Engineer: The target is the FdxN element excision controlling factor protein from Cyanobacteriota: MDRVSEYRQIICQFLKDFSKDDPDARLIFDKERDRYLVLHSGWRNDYRFYGCAIHLDLIDGKVWIQQNSTEVMVDRDLEKLGVSPKDIILGFRSPEVRERLAALR

The starting nanobody, numbered sequentially along its chain: QVQLVESGGGLVQPGGSLRLSCAASGRAKFSASRNWVRQPPGKGLEWVSGIGLSTGDTTYADSVEGRFTIIRDNDKKMVYLQMTSLKTEDTAVYYCARTPVGSTRLEYEGQGTQVTVSS

In silico complex, binder last:
């Protein structure tokens, strides 16, 4: 299995595990374009919550974290599952910030 | 179970500084932002500052901008409020709150932490 196929399996399993047993979590997998999302959608009493909790893209062999509105350390968990740290991109950061963070590693 | 726990309050003189801490655990995992709100004596809740969990973008109430800084430590699941140039008007119970994903409603569960600014 090549690295891209391995990363797809890791991303899908991670998001499934994150969302397990949560009826308000909606998995959206666009495998054609390699876009993987968890929506958090539901009601608490009379108020509506609806939004993207996690958005991961697989682009050119790298896993982009585009959105993480959770208390989970998605980059750390992906590393534990076998994604190389050099292949994880903090997509929610500007290119300038990403360069600065890479220099500190 | 309490998901957000505040600490770091105390008595300070005007012009002084304090750093408040907010620890998260449990079901707080679906949060778009962490926020500080405060309740001055005999008054209602007032939003103070917020930080988006995805971007790290910060926002401040006009009354505290330039004096308070909200800071997030992702590794420790901590959010801080660094307060400087404190005024007597900053006296309040400070609560840590979160905004659920896709909502503008603030949710808080802790007992808060008292900040008293007095000579």

Analyst: All structures here are computed models, and the binding outcomes are predictions drawn from them, not measurements.

Engineer: Give me a call on the binder mutant Phe30Ile/Gly56Val/Glu107Tyr: keep, cut, or indifferent?

Analyst: Cut; predicted binding worsens. The mutations remove an aromatic ring, restrict a flexible glycine and exchange an acid for tyrosine. Neither this mutant nor the starting design has a reliable position on the target, so no contact explains the loss.

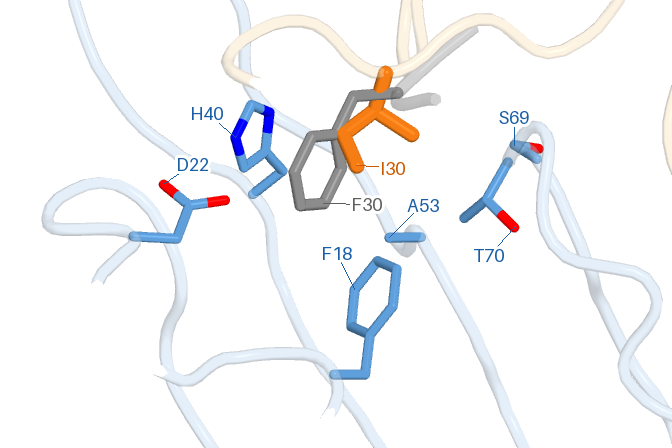
Phe30Ile near target Phe18, Asp22 and His40, with the old side chain gray, the new one orange and target residues blue. Dashes in these pictures mark polar contacts in a single prediction; the description keeps to bonds found in a majority of the models.

Engineer: Does Ser31Gln help or hurt?

Analyst: Neither, by the prediction. Glutamine offers a longer polar side chain, but the binder's placement remains uncertain. The starting design stays the running best.

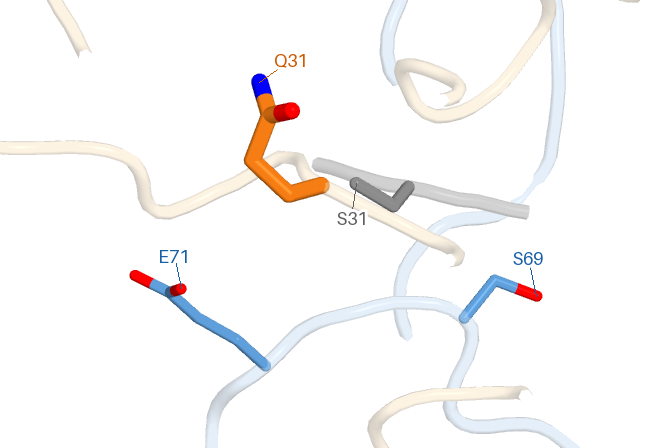
Ser31Gln beside target Ser69 and Glu71.

Engineer: Should Gly102Ile be considered a gain-of-binding variant?

Analyst: No, it is predicted to lose binding. Isoleucine adds bulk and limits backbone freedom in the binder's third binding loop. Either could matter, but there is no dependable complex to check against.

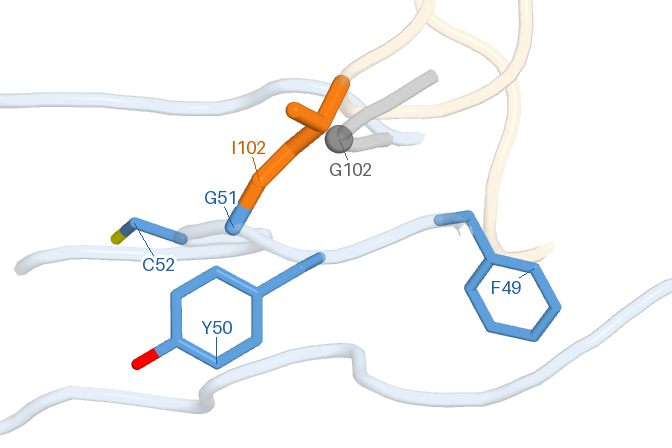
Gly102Ile with target Phe49, Tyr50, Gly51 and Cys52.

Engineer: Keep, cut, or indifferent on Ala28Tyr/Phe30Val?

Analyst: Indifferent; computed binding is flat, so it isn't carried forward. The first binding loop gains one ring and loses another. With neither design settling on the target, this says little about what either position needs.

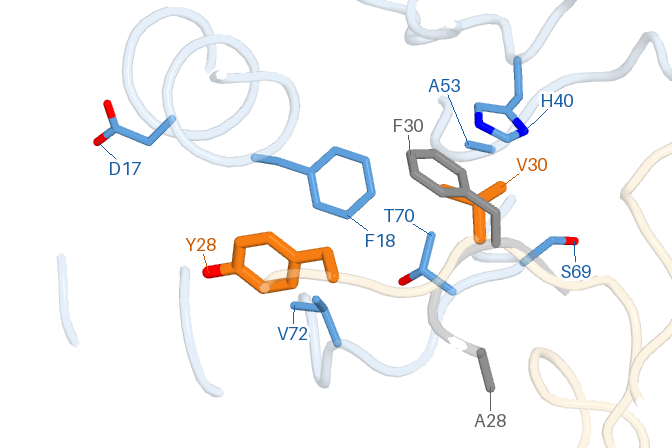
Ala28Tyr/Phe30Val near target Asp17, Phe18, His40 and Val72.

Engineer: Does Leu53Ile/Ser54Asp help or hurt?

Analyst: It hurts predicted binding. In the second binding loop, a side-chain branch moves closer to the backbone and a negative charge appears next door. The docking is unresolved before and after, so the cause is too.

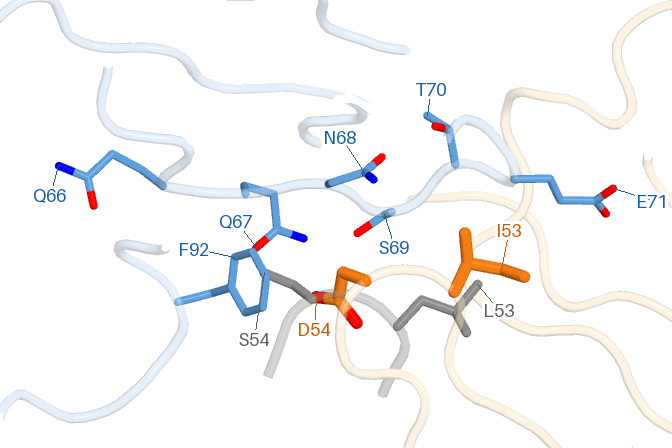
Leu53Ile/Ser54Asp near target Asn68, Ser69, Thr70 and Glu71.

Engineer: Is Lys29Leu/Val101Glu a gain-of-binding variant?

Analyst: No, it loses binding in the model. Removing a base and adding an acid makes the binder more negative, though no trustworthy contacts tie that to the result. The starting design still stands.

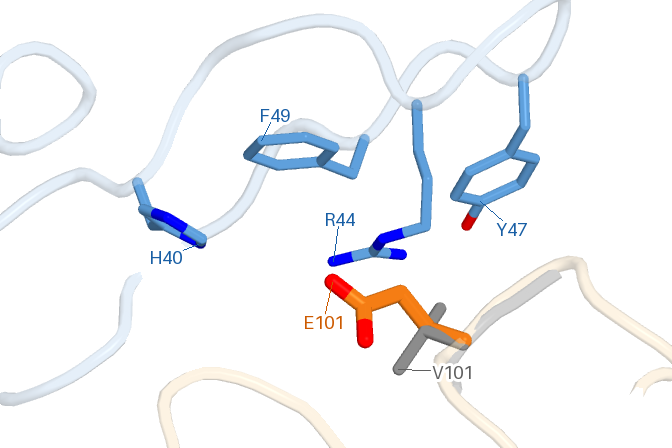
Val101Glu, with the old binder laid onto the new pose, near target His40, Arg44, Tyr47 and Phe49.

Engineer: What's your call on Ser31Thr?

Analyst: Keep; predicted binding improves, making this the running best. The binder now has a credible pose, with its Thr31 just grazing target Ser69, Thr70 and Glu71. Such light contact hardly explains the gain. Threonine keeps the hydroxyl and adds a methyl branch near the backbone, which may steady the loop in a shape that fits.

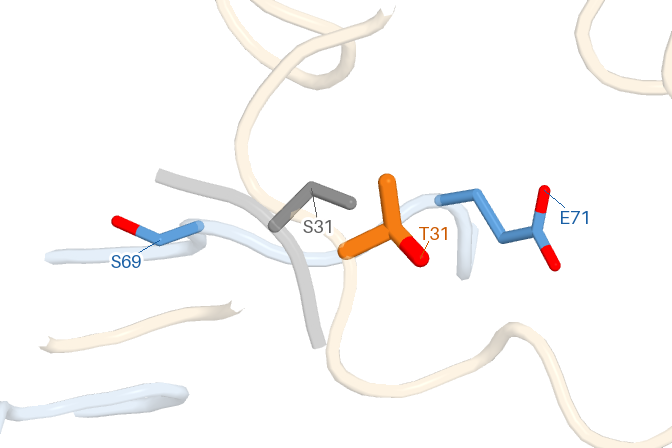
Ser31Thr beside target Ser69 and Glu71.

Engineer: On that background, does Thr31Tyr/Ser54Arg/Val101Ala help or hurt?

Analyst: It hurts badly in the prediction. In the running best, binder Val101 hydrogen-bonds through its backbone to target His40 and nestles against His40, Gly51, Ala53 and Ser69. Alanine would fill less of that space, while tyrosine and arginine add bulk where small residues skim the target. The mutant has no reliable pose, and any of the three could be responsible.

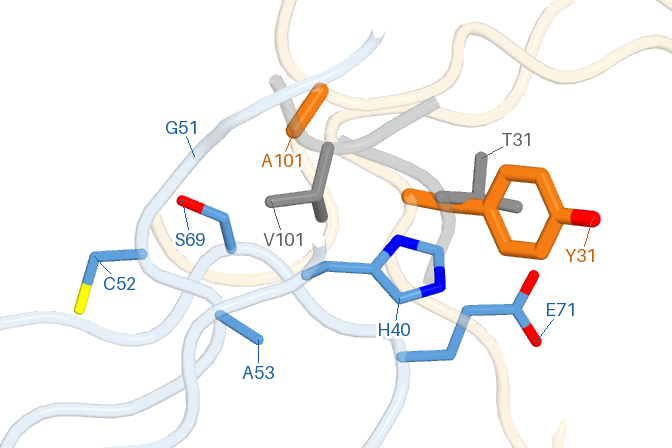
Thr31Tyr/Val101Ala with target His40, Gly51, Ser69 and Glu71.

Engineer: Should Phe30Asn/Gly102His count as a gain of binding?

Analyst: No, the predicted loss is large. Binder Phe30 normally lies against target Phe18, Asp22, Ala25, Val38, His40 and Ala53, a largely hydrophobic patch that small, polar asparagine probably covers poorly. Binder Gly102 shares a backbone hydrogen bond with target Tyr50, which histidine might disturb. With both changed, the placement becomes uncertain.

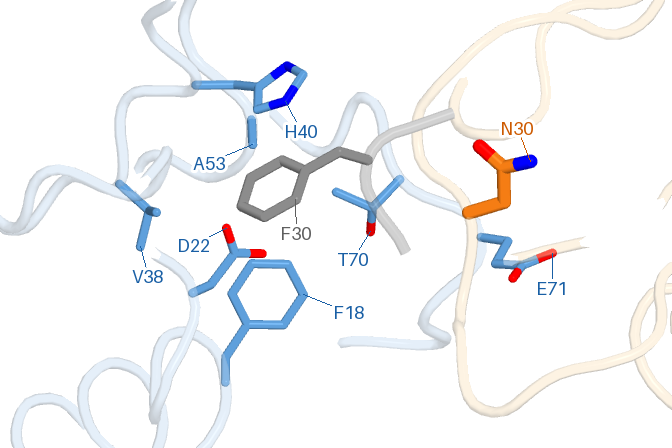
Phe30Asn, laid onto the earlier design's pose, near target Phe18, Asp22, Val38 and His40.

Engineer: Give me a call on Phe30His/Gly102Asp/Glu107His.

Analyst: Cut; modelled binding worsens sharply, and no clear pose remains. Besides altering those same two sites, this removes binder Glu107, which forms a salt bridge with target Arg44 and a hydrogen bond to Tyr47. Histidine cannot supply that negative charge, but the three effects aren't separable.

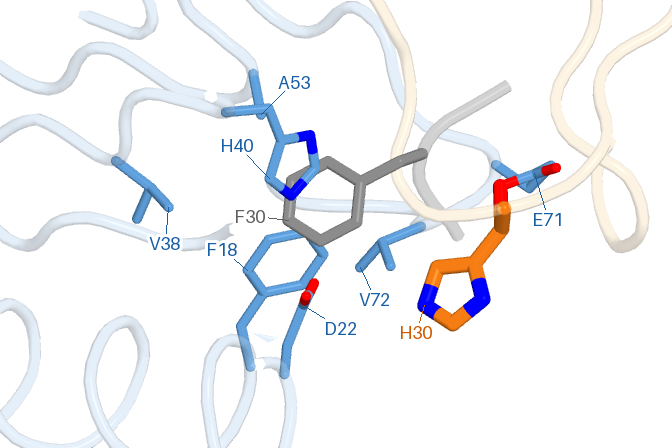
Phe30His among target Phe18, Asp22, Val38 and His40.

Engineer: Does Pro100Leu/Ser103Trp help or hurt?

Analyst: Neither; expected binding is about level. The old residues only brush the target, whereas leucine rests on target His40 and Phe49, and tryptophan on Arg44, Tyr47 and Phe49. Binder Lys29 gains backbone hydrogen bonding to target Glu71 and binder Thr55 meets target Phe92, but binder Phe30 loses target Val38. The added contacts bring no clear benefit, so the running best is unchanged.

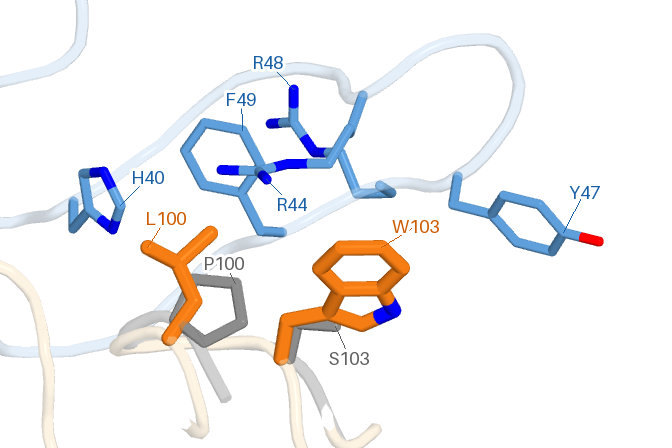
Pro100Leu/Ser103Trp with target His40, Arg44, Tyr47 and Phe49.

Engineer: Is Ala28His/Val101Trp a gain-of-binding variant?

Analyst: No, computed binding falls, and the docking becomes doubtful. Binder Ala28 scarcely reaches target Glu71, while binder Val101 sits closely against the target's His40 patch. Tryptophan may be too large there, although the histidine could also contribute.

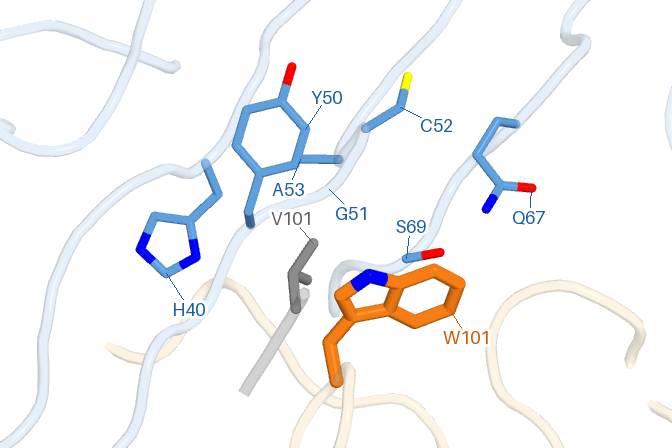
Val101Trp near target His40, Gly51, Ala53 and Ser69.

Engineer: Keep, cut, or indifferent on Gly52Glu/Leu53Lys/Ser103Trp?

Analyst: Keep; predicted binding improves greatly, and all three enter the running best. Where serine made glancing contact, binder Trp103 lies against target Arg44, Tyr47, Arg48 and Phe49, and a broad ring generally suits aromatic and arginine neighbours. Binder position 53 switches from target Glu71 to Ser69, while position 52 has no consistent contact before or after.

Elsewhere, binder Thr31 gains packing and a backbone hydrogen bond with target Glu71, and binder Arg27 bonds to the backbone of target Asp21, though a few other contacts drop away. Tryptophan can't take sole credit, since it gave no gain when paired with Pro100Leu.

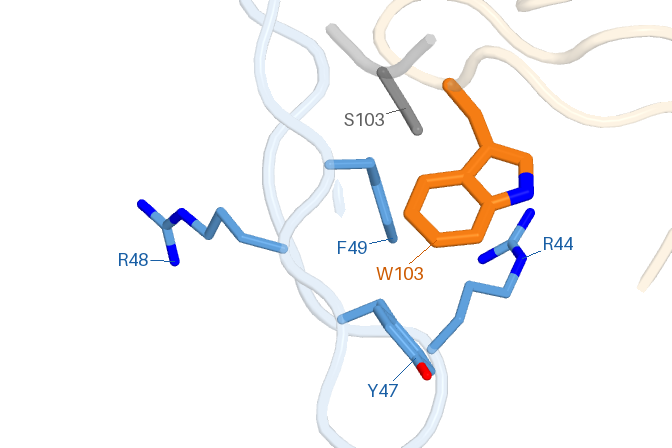
Ser103Trp with target Arg44, Tyr47, Arg48 and Phe49.

Engineer: Does Phe30Trp/Val101Glu help or hurt?

Analyst: It hurts severely in the model, leaving no dependable pose. Both original residues press on target His40 and Ala53. A larger ring may crowd that shared surface, and glutamate would probably pay a price for shedding water to occupy valine's place.

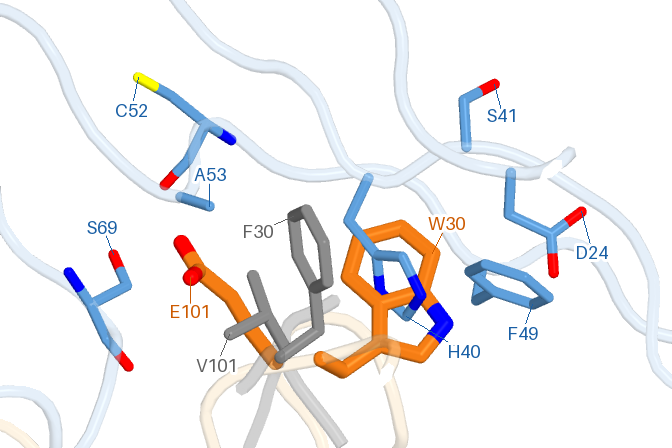
Phe30Trp/Val101Glu, laid onto the earlier design's pose, near target Asp24, His40, Phe49 and Ala53.

Engineer: Should Arg34Lys/Ser54Ala be considered a gain-of-binding variant?

Analyst: No, predicted binding drops steeply. Binder Arg34 leans on target Glu71 and forms a salt bridge with it. Binder Ser54 hydrogen-bonds to target Asn68 and pairs backbones with Thr70. Lysine keeps the charge but lacks arginine's flat, multipronged tip, and alanine has no hydroxyl. The mutant no longer docks convincingly, suggesting that precise polar geometry matters at one or both sites.

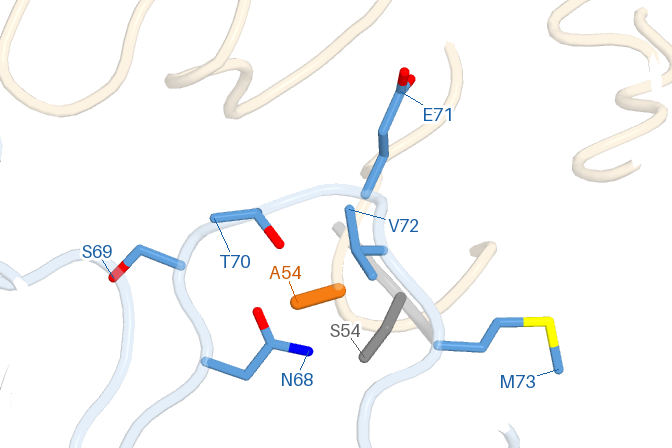
Ser54Ala, laid onto the earlier design's pose, beside target Asn68, Ser69, Thr70 and Glu71.

Engineer: Your call on Ala28Thr/Pro100Leu?

Analyst: Keep; computed binding improves, and both join the running best. Leucine settles against target His40, which proline only grazed, while binder position 28 stays at the fringe of target Glu71. Binder Val101 regains target Gly51, and binder Arg105 packs against and hydrogen-bonds to target Tyr47. Leucine may seat the third loop better, but it is never tested alone.

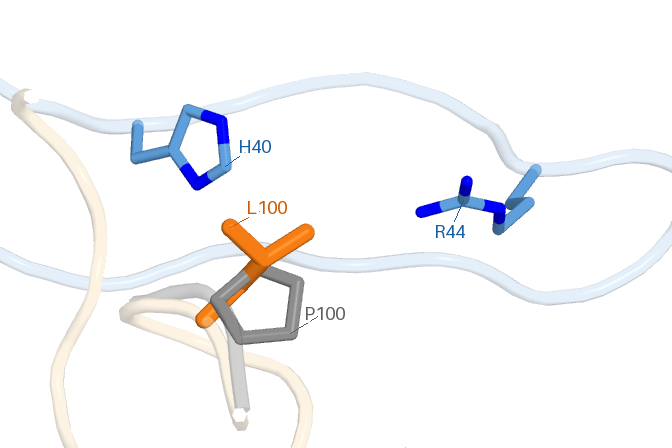
Pro100Leu beside target His40 and Arg44.

Engineer: Does Phe30Asn alone help or hurt?

Analyst: It hurts predicted binding. Asparagine keeps contact with target His40 and hydrogen-bonds to it, but gives up Phe18, Asp22, Ala25, Val38 and Ala53. Binder Arg27 and Lys29 pick up some packing, while binder Arg105 loses its bond to target Tyr47. A new hydrogen bond apparently cannot repay the loss of broad hydrophobic coverage.

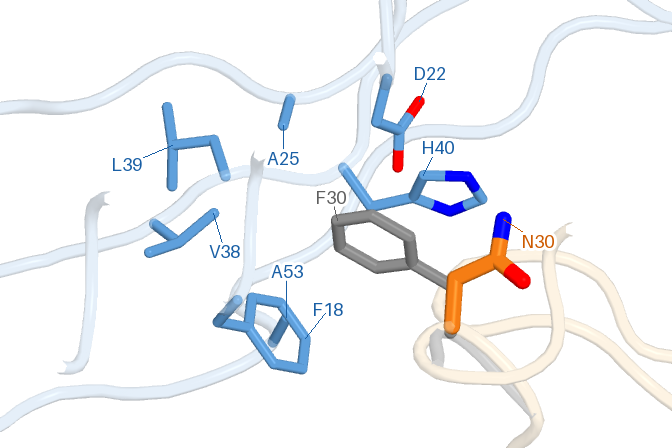
Phe30Asn among target Phe18, Ala25, Val38, His40 and Ala53.

Engineer: Is Thr31Ser a gain-of-binding variant?

Analyst: No, it is expected to lose binding heavily. Binder Thr31 rests against target Glu71 and shares a backbone hydrogen bond with it; with serine, the whole placement is in doubt. Serine has the same backbone atoms, so threonine's methyl probably supports the packing or loop shape behind that bond. This agrees with the earlier gain from Ser31Thr.

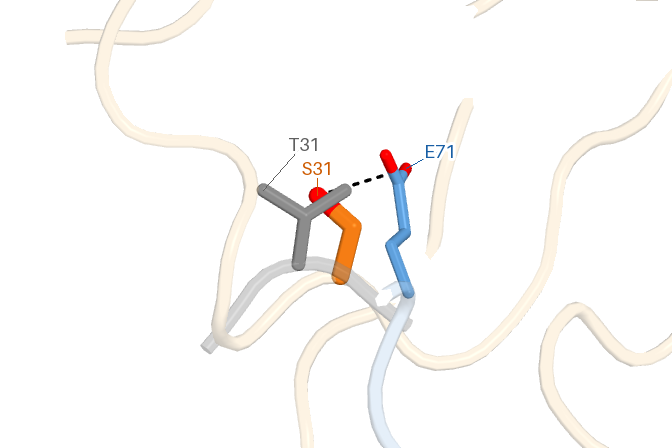
Thr31Ser beside target Glu71.

Engineer: Give me a call on Phe30Pro: keep, cut, or indifferent?

Analyst: Cut; predicted binding is far worse, with no settled pose. Proline removes the aromatic ring that covers the target patch around Phe18 and Val38. It also constrains the backbone, which might displace the binder's neighbouring Thr31.

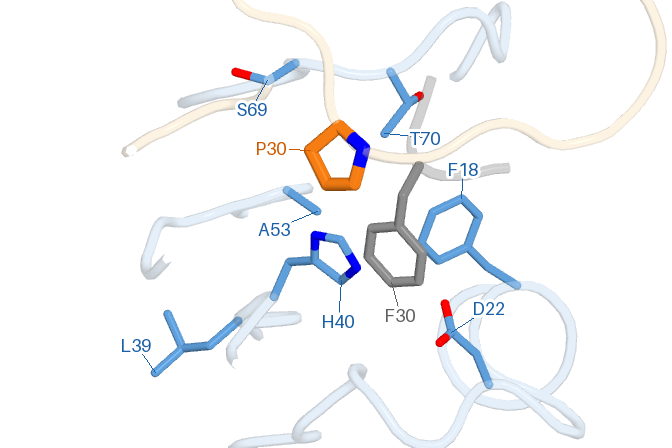
Phe30Pro near target Phe18, Asp22, His40 and Ala53.

Engineer: Which design comes out best overall?

Analyst: The one carrying Ala28Thr/Ser31Thr/Gly52Glu/Leu53Lys/Pro100Leu/Ser103Trp. Its interface is confidently modelled, and its predicted binding is far better than the starting design's.

Its sequence: QVQLVESGGGLVQPGGSLRLSCAASGRTKFTASRNWVRQPPGKGLEWVSGIEKSTGDTTYADSVEGRFTIIRDNDKKMVYLQMTSLKTEDTAVYYCARTLVGWTRLEYEGQGTQVTVSS

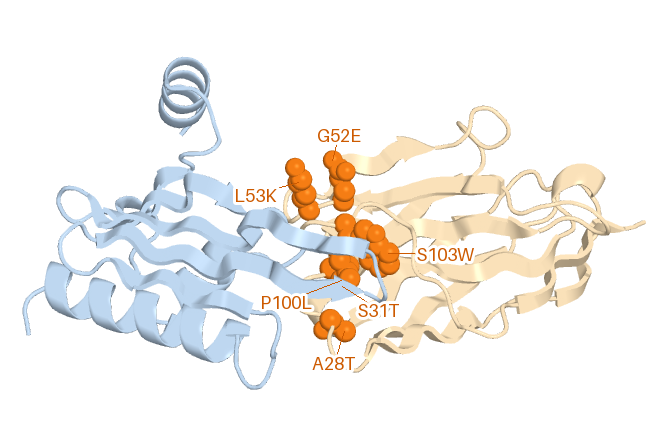
The whole final complex, with the target pale blue, the binder pale orange and side chains that differ from the start as orange spheres.

Engineer: What does this target want from a binder?

Analyst: The predictions most directly favor phenylalanine at binder position 30, covering the target's hydrophobic patch, and threonine at 31, against target Glu71. Single mutations support both.

The other preferences rest on contacts and combined mutations. In the third loop, the models favor aliphatic Leu100 and compact Val101 against target His40, with Trp103 across target Arg44, Tyr47 and Phe49. Polar partners surround this packing: binder Arg34 with target Glu71, binder Ser54 with target Asn68, and binder Glu107 with target Arg44. Salt bridges also link binder Arg27 to target Asp22 and Asp24, and binder Asp75 to target Arg76. The binder's Glu52 and Lys53 belong to a favored combination, but their separate value is unknown.

The predictions argue against replacing the binder's Phe30 or Gly102, trimming Thr31 to serine, or putting bulk or charge at 101. They also counsel caution with conservative-looking swaps opposite the target's Asn68 to Glu71 stretch, where losing one methyl group is enough to unsettle the modelled complex.